# Varying an antibody Fv against adenosylcobinamide kinase

The target is adenosylcobinamide kinase from Eubacteriales, an enzyme of vitamin B12 metabolism.

Target sequence: MKFVTGGAWQGKKRWVLSAMEGIQSFADGRDSSYEEAESRQAVLAFHEYILRMVQEGREEDEIIGFTAGIIEKNPDVVIIMDEIGYGIVPQDAQERRYREAAGRTGQFLAARAEEVYRVVAGIGQRIK

Starting Fv: VH: EVQLVQSGAEVKKPGSSVKVSCKASGGTFSNYLYSWVRQAPGQGLEWMGVINASDGGTDYAQKFQGRVTITADESTSTAYMELSSLRSEDTAVYYCARDGSYRDYLILHYWGQGTLVTVSS VL: NFMLTQPHSVSESPGKTVTISCTRSSGSISNLSIQWYQQRPGSAPTTVIYRNSNRPSGVPDRFSGSIDSSSNSASLTISGLKTEDEADYYCQSFDSLLDELVFGGGTKLTVL

Computed backbone of the complex, before any changes:
């Protein structure tokens, strides 16, 4: 699988479509079901799936299990995720749980990915 | 404290352009996203686009693509929205808005006071 | 893409409870992050609920947000209504097909 990260609105979707061939189907953590994330060629805004799961009361191991399940069902998936919490300290417990879950999930994705890219201003750089 | 202070009201002719400013204070300007939202008289809220102040990356609502340009100037902590080829239906209050404390970009936590732009023939 | 549909107006007496709905036209409301904004006459909007049910600092706990999967809608509930709650209320989310923030049409709350 491939992992694409970077700040919000850095043009990650546009970069993926230009840099990677054959991607025609997307799930998006902002408005798509969990089942869609398991079946689409690319998953946008994966941090929003993480937030949804945190709000549902899921533990970090359950969130990692869901993430692993996507990769097992679709080894060629492209997972796209915003960098969460850089330079900002959360003020409440739910925000801290989200930051921690997103950080741990991002580390898991980076470790499992064959390729990792960081996108800044629409320009992707391979970092793994 | 976060404040977004916008430029004053403008009266424009059809076919001209308008550029609205939004000066931000509170926090580091380049850490945030700045959205522009408009509201025609008696109407609802309509999202126009966003800029990432760290690098100038932008995205625009399809309705405004080709007519809107959003920019940012870190040295003055100011975001700008320019709308060209103005029509009477562009008469609205234009708001700038900023994201919250941990870069949750779906949420418009802080709003400017609004800028009335009147387009009259 | 989808729409967020709100009633045009609601009214209720001071001290009572009102609920403002926000219905998703296609796809599940449970997949969305719903924000609620209050706009008093002549003023800019302010955030009263974010991420379905969270209140920003300074928003009274008589404001609450919820999701109902069976009606495919989000709700803003205001208990102990005060005359100062008279405002327009907008729900908001994100449409991944358009890559845009989307607002509901707004609801005028009258406190009689």
């Amino acid at each position: 699988m491939k992992f694409v990260t970077g700040g919000a609105w850095q043009g990650k979707k546009r970069w993926v479509l230009s840099a990677m061939e054959g991607i025609q189907s997307f799930a998006d953590g902002r408005d798509s079901s969990y089942e869609e994330a398991e079946s689409r060629q690319a998953v946008l805004a994966f941090h929003e799936y993480i937030l949804r799961m945190v709000q549902e009361g899921r533990e970090e191991d359950e969130i990692i299990g869901f993430t692993a399940g996507i990769i097992e069902k679709n080894p060629d998936v492209v997972i796209i995720m915003d960098e969460i919490g850089y330079g900002i300290v959360p003020q409440d417990a739910q925000e801290r749980r989200y930051r921690e879950a997103a950080g741990r999930t991002g580390q898991f994705l980076a470790a499992r990915a064959e390729e990792v890219y960081r996108v800044v201003a629409g320009i992707g750089q391979r970092i793994k | 404290e976060v404040q977004l202070v916008q430029s004053g009201a403008e009266v424009k002719k059809p076919g001209s352009s308008v550029k609205v400013s939004c000066k931000a204070s509170g926090g580091t300007f380049s850490n945030y996203l700045y959205s522009w939202v408009r509201q025609a008289p008696g109407q609802g809220l309509e999202w126009m686009g966003v800029i990432n102040a760290s690098d100038g990356g932008t995205d625009y609502a399809q309705k405004f693509q080709g007519r809107v340009t959003i920019t940012a100037d870190e040295s003055t902590s100011t975001a700008y929205m320019e709308l060209s080829s103005l029509r009477s239906e562009d008469t609205a209050v234009y708001y700038c808005a900023r994201d919250g404390s941990y870069r949750d970009y779906l949420i418009l936590h802080y709003w400017g006071q609004g800028t009335l732009v009147t387009v009259s023939s | 893409n989808f729409m967020l549909t709100q009633p045009h107006s609601v009214s209720e007496s001071p001290g009572k409870t009102v609920t403002i709905s926000c219905t998703r036209s296609s796809g599940s409301i449970s997949n969305l992050s719903i924000q609620w904004y209050q706009q008093r006459p002549g003023s800019a909007p302010t955030t009263v609920i974010y991420r379905n049910s969270n209140r920003p600092s300074g928003v009274p706990d008589r404001f609450s947000g919820s999701i109902d999967s069976s009606s495919n809608s989000a709700s803003l509930t205001i208990s102990g209504l005060k005359t100062e709650d008279e405002a327009d209320y907008y729900c908001q989310s994100f449409d991944s097909l358009l890559d845009e923030l989307v607002f509901g049409g707004g609801t005028k709350l009258t406190v009689l």

The site spans a loop bearing Trp9, a charged stretch around Arg30 and Asp31, a helix carrying Glu48 and Arg52, and the Ile84 to Pro90 loop beside Tyr98. Binder residues are labelled heavy or light, and numbering is sequential along each chain. All structures and binding outcomes here are computed, not measured. Each variant is built from and compared with the best design so far, the incumbent.

## Variant 1: heavy Tyr105 to Glu

Glutamate goes in place of heavy Tyr105, which rests against target Ala8 and Trp9. Grafting this onto the starting design greatly improves its predicted grip.

The glutamate still touches Trp9 and forms a salt bridge with target Arg30, which probably outweighs repulsion from nearby target Glu48 and Asp82. This becomes the incumbent.

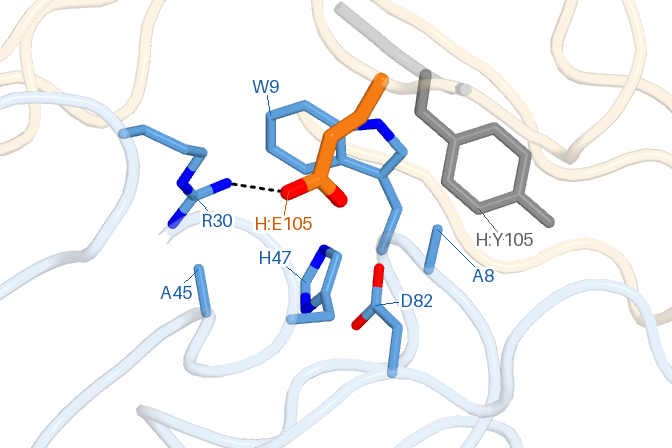
Glutamate (orange) in place of heavy Tyr105 (gray), with target Trp9, Arg30 and Asp82 (blue). Throughout, dashed lines are the polar contacts of just the one model drawn; only those that persist from model to model count as bonds in the text.

## Variant 2: heavy Leu106 to Arg, light Asp99 to Gly

Arginine goes in place of heavy Leu106, which touches target Arg30 and Glu48, and glycine in place of light Asp99, which pairs with target Lys13. Swapping these in is predicted to leave a far weaker binder.

No reliable pose emerges. Both changes make the binder more positive, perhaps unfavorably near Arg30 and Lys13, but their effects cannot be separated.

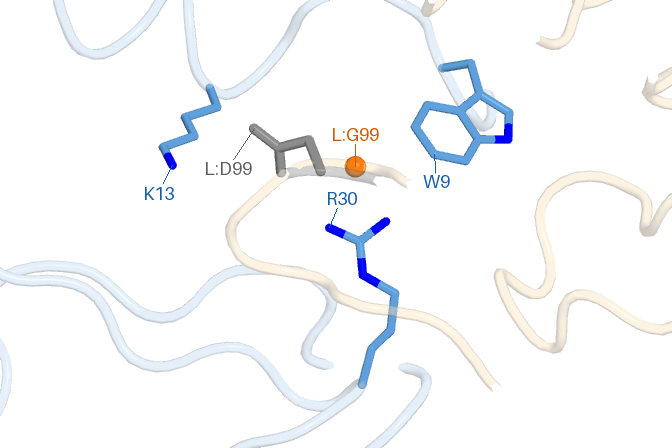
Glycine in place of light Asp99, overlaid on the earlier pose, with target Trp9, Lys13 and Arg30.

## Variant 3: heavy Arg103 to Tyr

Tyrosine goes in place of heavy Arg103, which only grazes target Ala8. Predicted verdict: neutral.

The ring lies against target Ile84, Glu95 and Tyr98, while heavy Asp55 loses its packing against target Gln10. These effects may cancel, and the incumbent stays.

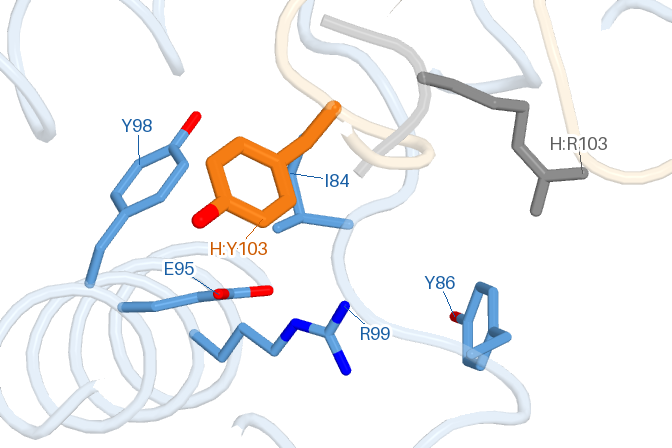
Tyrosine in place of heavy Arg103, with target Ile84, Glu95 and Tyr98.

## Variant 4: heavy Leu33 to Ala, Arg103 to Tyr

Alanine in place of heavy Leu33, which contacts target Ala8 and Trp9, joins tyrosine in place of heavy Arg103. Grafting both onto the incumbent leaves its modelled grip about the same.

The alanine just brushes Trp9, and the tyrosine meets target Ile84, Gly85, Tyr98 and Arg99. Leucine's bulk seems dispensable here, though the pair is not adopted.

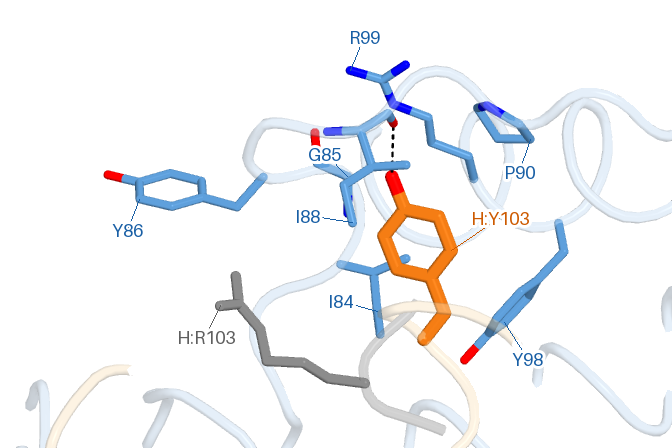
Tyrosine in place of heavy Arg103, old binder overlaid on the new pose, with target Ile84, Tyr98 and Arg99.

## Variant 5: heavy Leu33 to Ala, Arg103 to Tyr, light Ser33 to Ile

The same heavy Ala33 and Tyr103 come with isoleucine in place of light Ser33, which skims target Arg30. Swapping in all three is expected to weaken binding.

The tyrosine again reaches target Ile84 and Tyr98, while the isoleucine makes only glancing contact with target Gly29, Arg30 and Glu48. Comparison with variant 4 implicates the isoleucine, perhaps too greasy for these charged surroundings.

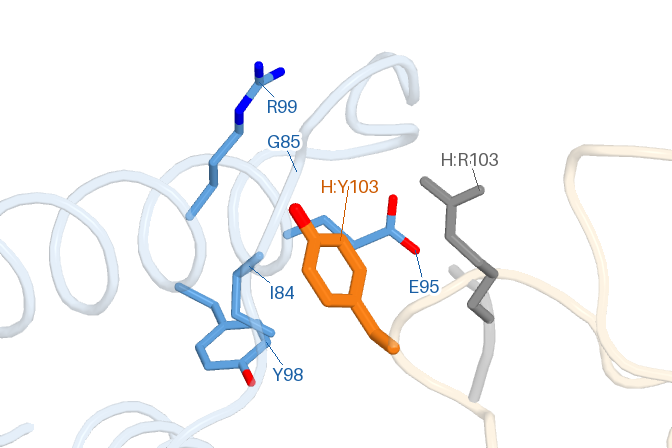
Tyrosine in place of heavy Arg103, old binder overlaid on the new pose, with target Ile84, Glu95 and Tyr98.

## Variant 6: light Phe94 to Met, Asp95 to Glu, Asp99 to Lys

The light chain takes methionine in place of Phe94, glutamate in place of Asp95 and lysine in place of Asp99. The originals respectively contact target Trp9 and Arg30, sit near target Asp31, and pair with target Lys13. Computed verdict: a large loss.

The complex has no dependable pose. Losing the ring or setting lysine against Lys13 could be responsible.

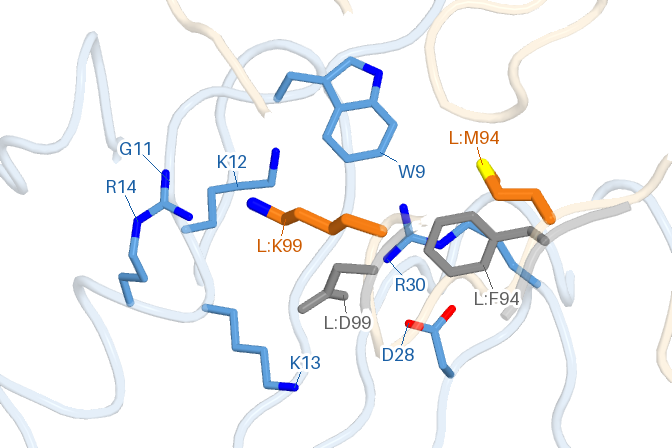
Lysine and methionine in place of light Asp99 and Phe94, overlaid on the earlier pose, with target Trp9, Lys13 and Arg30.

## Variant 7: heavy Tyr102 to Arg, light Leu32 to His

Arginine goes in place of heavy Tyr102, which touches target Gly85, and histidine in place of light Leu32, which touches target Asp31. Grafting these on sharply loosens the predicted grip.

The binder's placement becomes uncertain, so contacts cannot show which change is responsible.

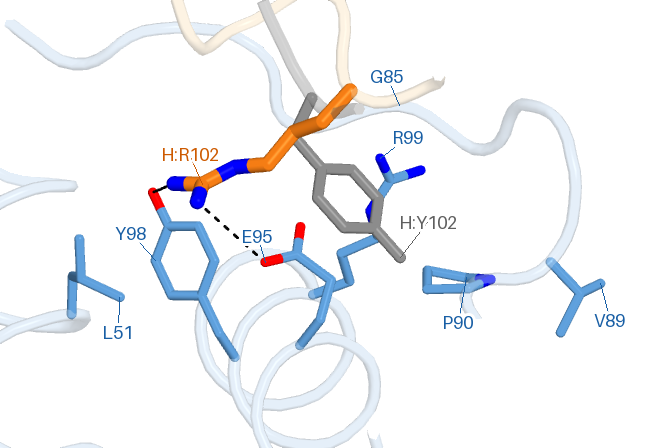
Arginine in place of heavy Tyr102, with target Gly85, Glu95 and Tyr98.

## Variant 8: heavy Tyr102 to Ser, light Asn31 to Gly

Serine goes in place of heavy Tyr102, beside target Gly85, and glycine in place of light Asn31, which lies along target Asp31, Ser32 and Ser33. Swapping these in leaves a much weaker binder in the prediction.

No trustworthy pose results. Either truncation could remove useful packing, and glycine may also loosen its loop.

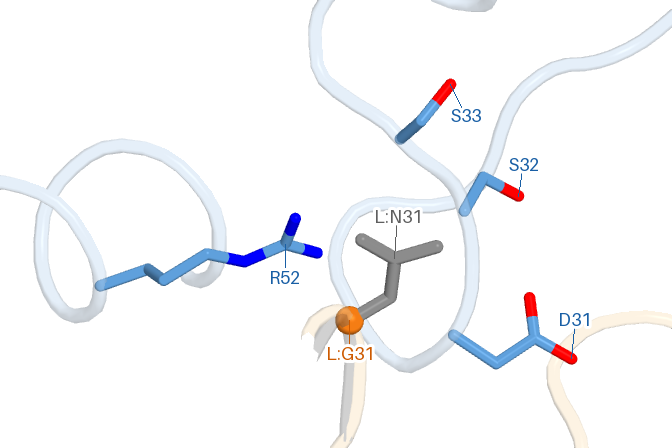
Glycine in place of light Asn31, overlaid on the earlier pose, with target Asp31, Ser32 and Arg52.

## Variant 9: heavy Leu33 to Ala, Arg103 to Tyr, Ile107 to Ser

Heavy Ala33 and Tyr103 return with serine in place of heavy Ile107, which has no lasting target contact. Predicted verdict: a large gain.

The tyrosine now hydrogen-bonds to the backbone of target Ile88 and nestles against target Pro90, Glu95 and Tyr98. Light Arg51 trades its salt bridge with target Glu48 for a backbone hydrogen bond to target Gln55.

Only the serine distinguishes this from variant 4, yet it makes no stable contact either. It may act indirectly, letting the third heavy loop seat its tyrosine better. All three changes carry forward.

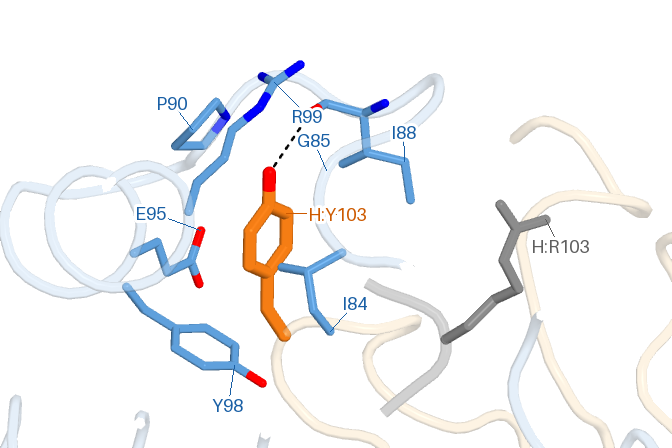
Tyrosine in place of heavy Arg103, old binder overlaid on the new pose, with target Ile88, Pro90 and Tyr98.

## Variant 10: light Asn31 to Glu

Glutamate goes in place of light Asn31, which lines target Asp31 to Ser33 and now hydrogen-bonds to target Arg52. Grafting it onto the incumbent greatly loosens the modelled grip.

No convincing pose is found. Repulsion from target Asp31 and disrupted hydrogen bonding are plausible causes.

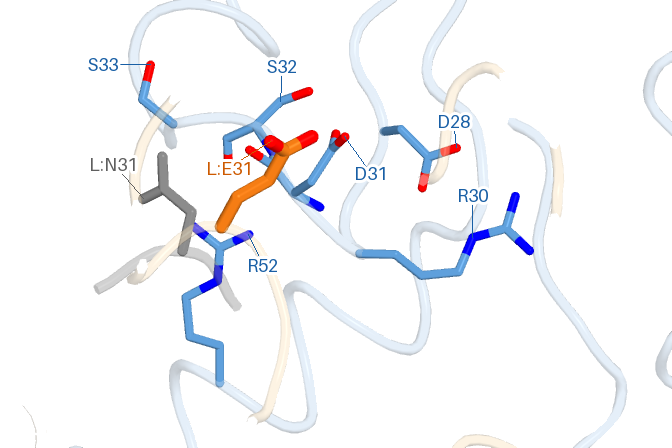
Glutamate in place of light Asn31, overlaid on the earlier pose, with target Asp31 and Arg52.

## Variant 11: light Asn31 to Arg

Arginine goes in place of the same light Asn31, the partner of target Arg52. Swapping it in is predicted to leave a far weaker binder.

The arginine touches target Asp31 and pairs with target Glu36, but the bonds to Arg52 vanish. Since both charges fare badly, asparagine's compact shape and hydrogen bonding probably matter most.

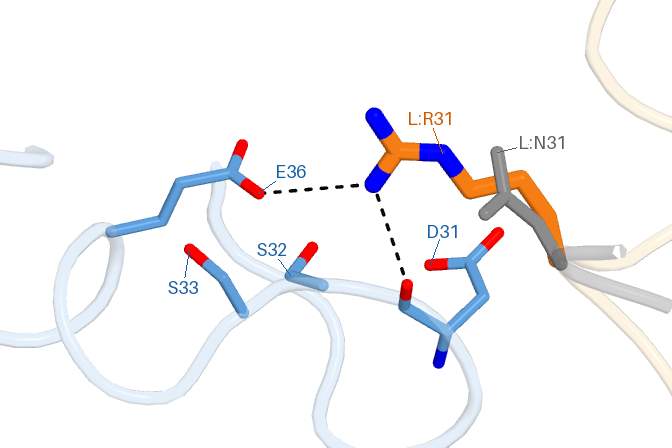
Arginine in place of light Asn31, old binder overlaid on the new pose, with target Asp31 and Glu36.

## Variant 12: heavy Tyr102 to Phe

Phenylalanine goes in place of heavy Tyr102, which now contacts target Ile84, Gly85, Tyr86 and Ile88, hydrogen-bonding to the Ile88 backbone. Computed verdict: neutral.

The ring keeps most of its packing but loses the bond, suggesting that the hydroxyl adds little. The incumbent stays.

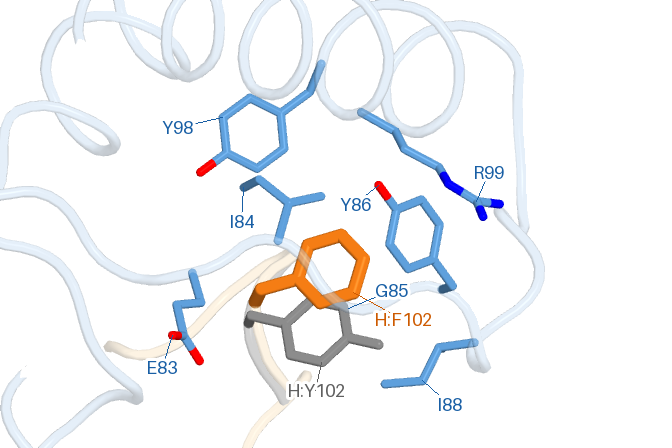
Phenylalanine in place of heavy Tyr102, with target Ile84, Gly85 and Ile88.

## Variant 13: heavy Asn52 to Ser

Serine goes in place of heavy Asn52, which hydrogen-bonds to the backbone of target Ala8. Grafting it on leaves the predicted grip essentially unchanged.

Serine rests against target Trp9 instead, possibly offsetting the lost bond. Asparagine is retained.

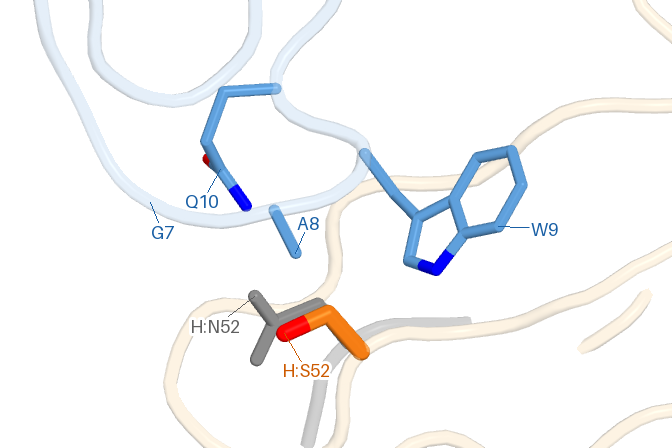
Serine in place of heavy Asn52, with target Ala8 and Trp9.

## Variant 14: heavy Asp99 to Phe

Phenylalanine goes in place of heavy Asp99, which has no persistent target contact. Swapping it in is expected to leave a weaker binder.

The ring hardly reaches target Trp9. Some contacts appear elsewhere, but heavy Leu106 leaves target Glu48 and light Arg24 loses its hydrogen bond to target Asp31. The added bulk may shift the surrounding loops.

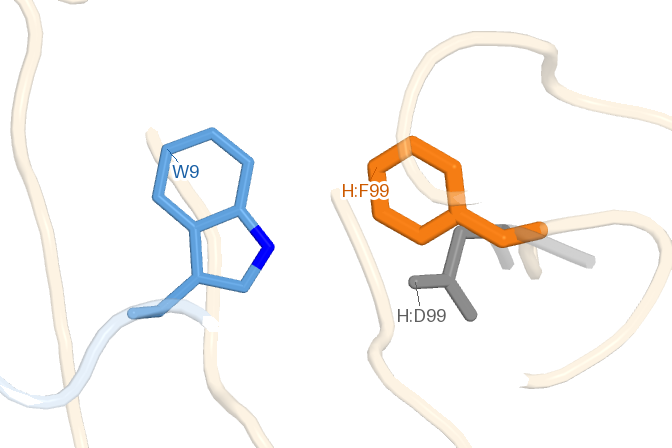
Phenylalanine in place of heavy Asp99, with target Trp9.

## Variant 15: heavy Tyr102 to Ser, light Ser96 to Val

Serine goes in place of heavy Tyr102, which lies along the target's Ile84 loop, and valine in place of light Ser96, which touches target Asp28 and hydrogen-bonds to target Asp31. Predicted verdict: a gain.

The new serine touches Ile84 and hydrogen-bonds to the backbone of target Gly85, perhaps making room for heavy Tyr103, which now reaches both. The valine contacts target Asp28, Arg30 and Asp31, and light Asp99 gains a salt bridge with Arg30.

Both changes are kept, and neither earns sole credit. Serine's acceptance here suggests that light Gly31 caused variant 8's loss, although the backgrounds differ.

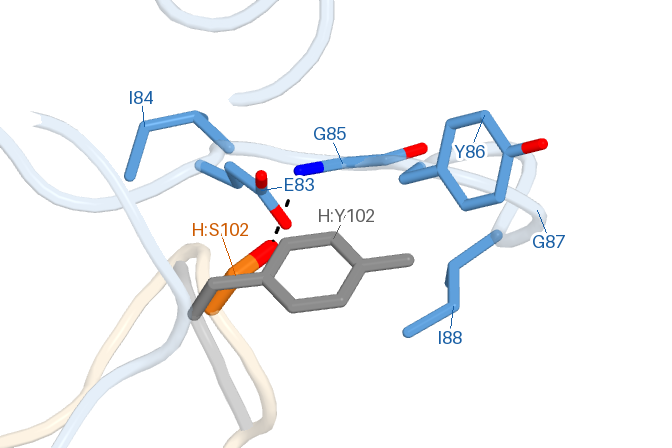
Serine in place of heavy Tyr102, with target Ile84, Gly85 and Ile88.

## The resulting design

Variant 15 is the overall best, predicted to bind far better than the start. It carries heavy Ala33, Ser102, Tyr103, Glu105 and Ser107, plus light Val96.

Final Fv: VH: EVQLVQSGAEVKKPGSSVKVSCKASGGTFSNYAYSWVRQAPGQGLEWMGVINASDGGTDYAQKFQGRVTITADESTSTAYMELSSLRSEDTAVYYCARDGSSYDELSLHYWGQGTLVTVSS VL: NFMLTQPHSVSESPGKTVTISCTRSSGSISNLSIQWYQQRPGSAPTTVIYRNSNRPSGVPDRFSGSIDSSSNSASLTISGLKTEDEADYYCQSFDVLLDELVFGGGTKLTVL

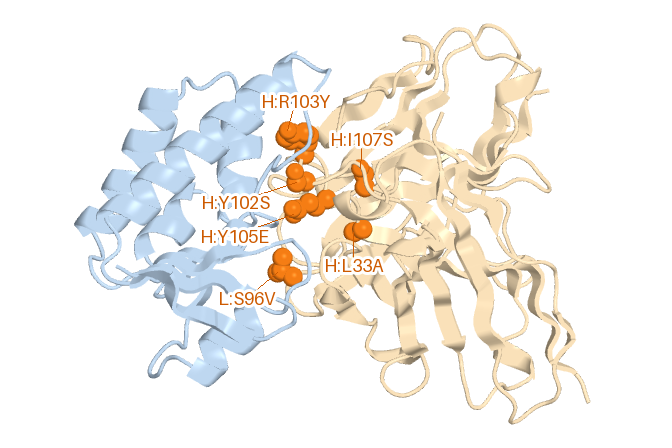
The final complex, with the target pale blue, the binder pale orange and changed side chains as orange spheres.

## What this target wants

The predictions favor tyrosine at heavy 103, spread across the target's Ile84 loop and Tyr98, when accompanied by small polar residues at heavy 107 and 102. They favor glutamate at heavy 105, which first pairs with target Arg30 but ends up hydrogen-bonded to target His47.

On the light chain, they favor asparagine at 31 to bond with target Arg52. The best model also surrounds target Arg30 with an aromatic at light 94, valine at 96 and an acid at 99, though none is tested alone. Target Trp9 rests against light Phe94 and heavy Val50, Asn52 and Asp59.

The predictions argue against long charged residues at light 31, bulky nonpolar ones at light 33 or heavy 99, and combinations that remove the acid at light 99.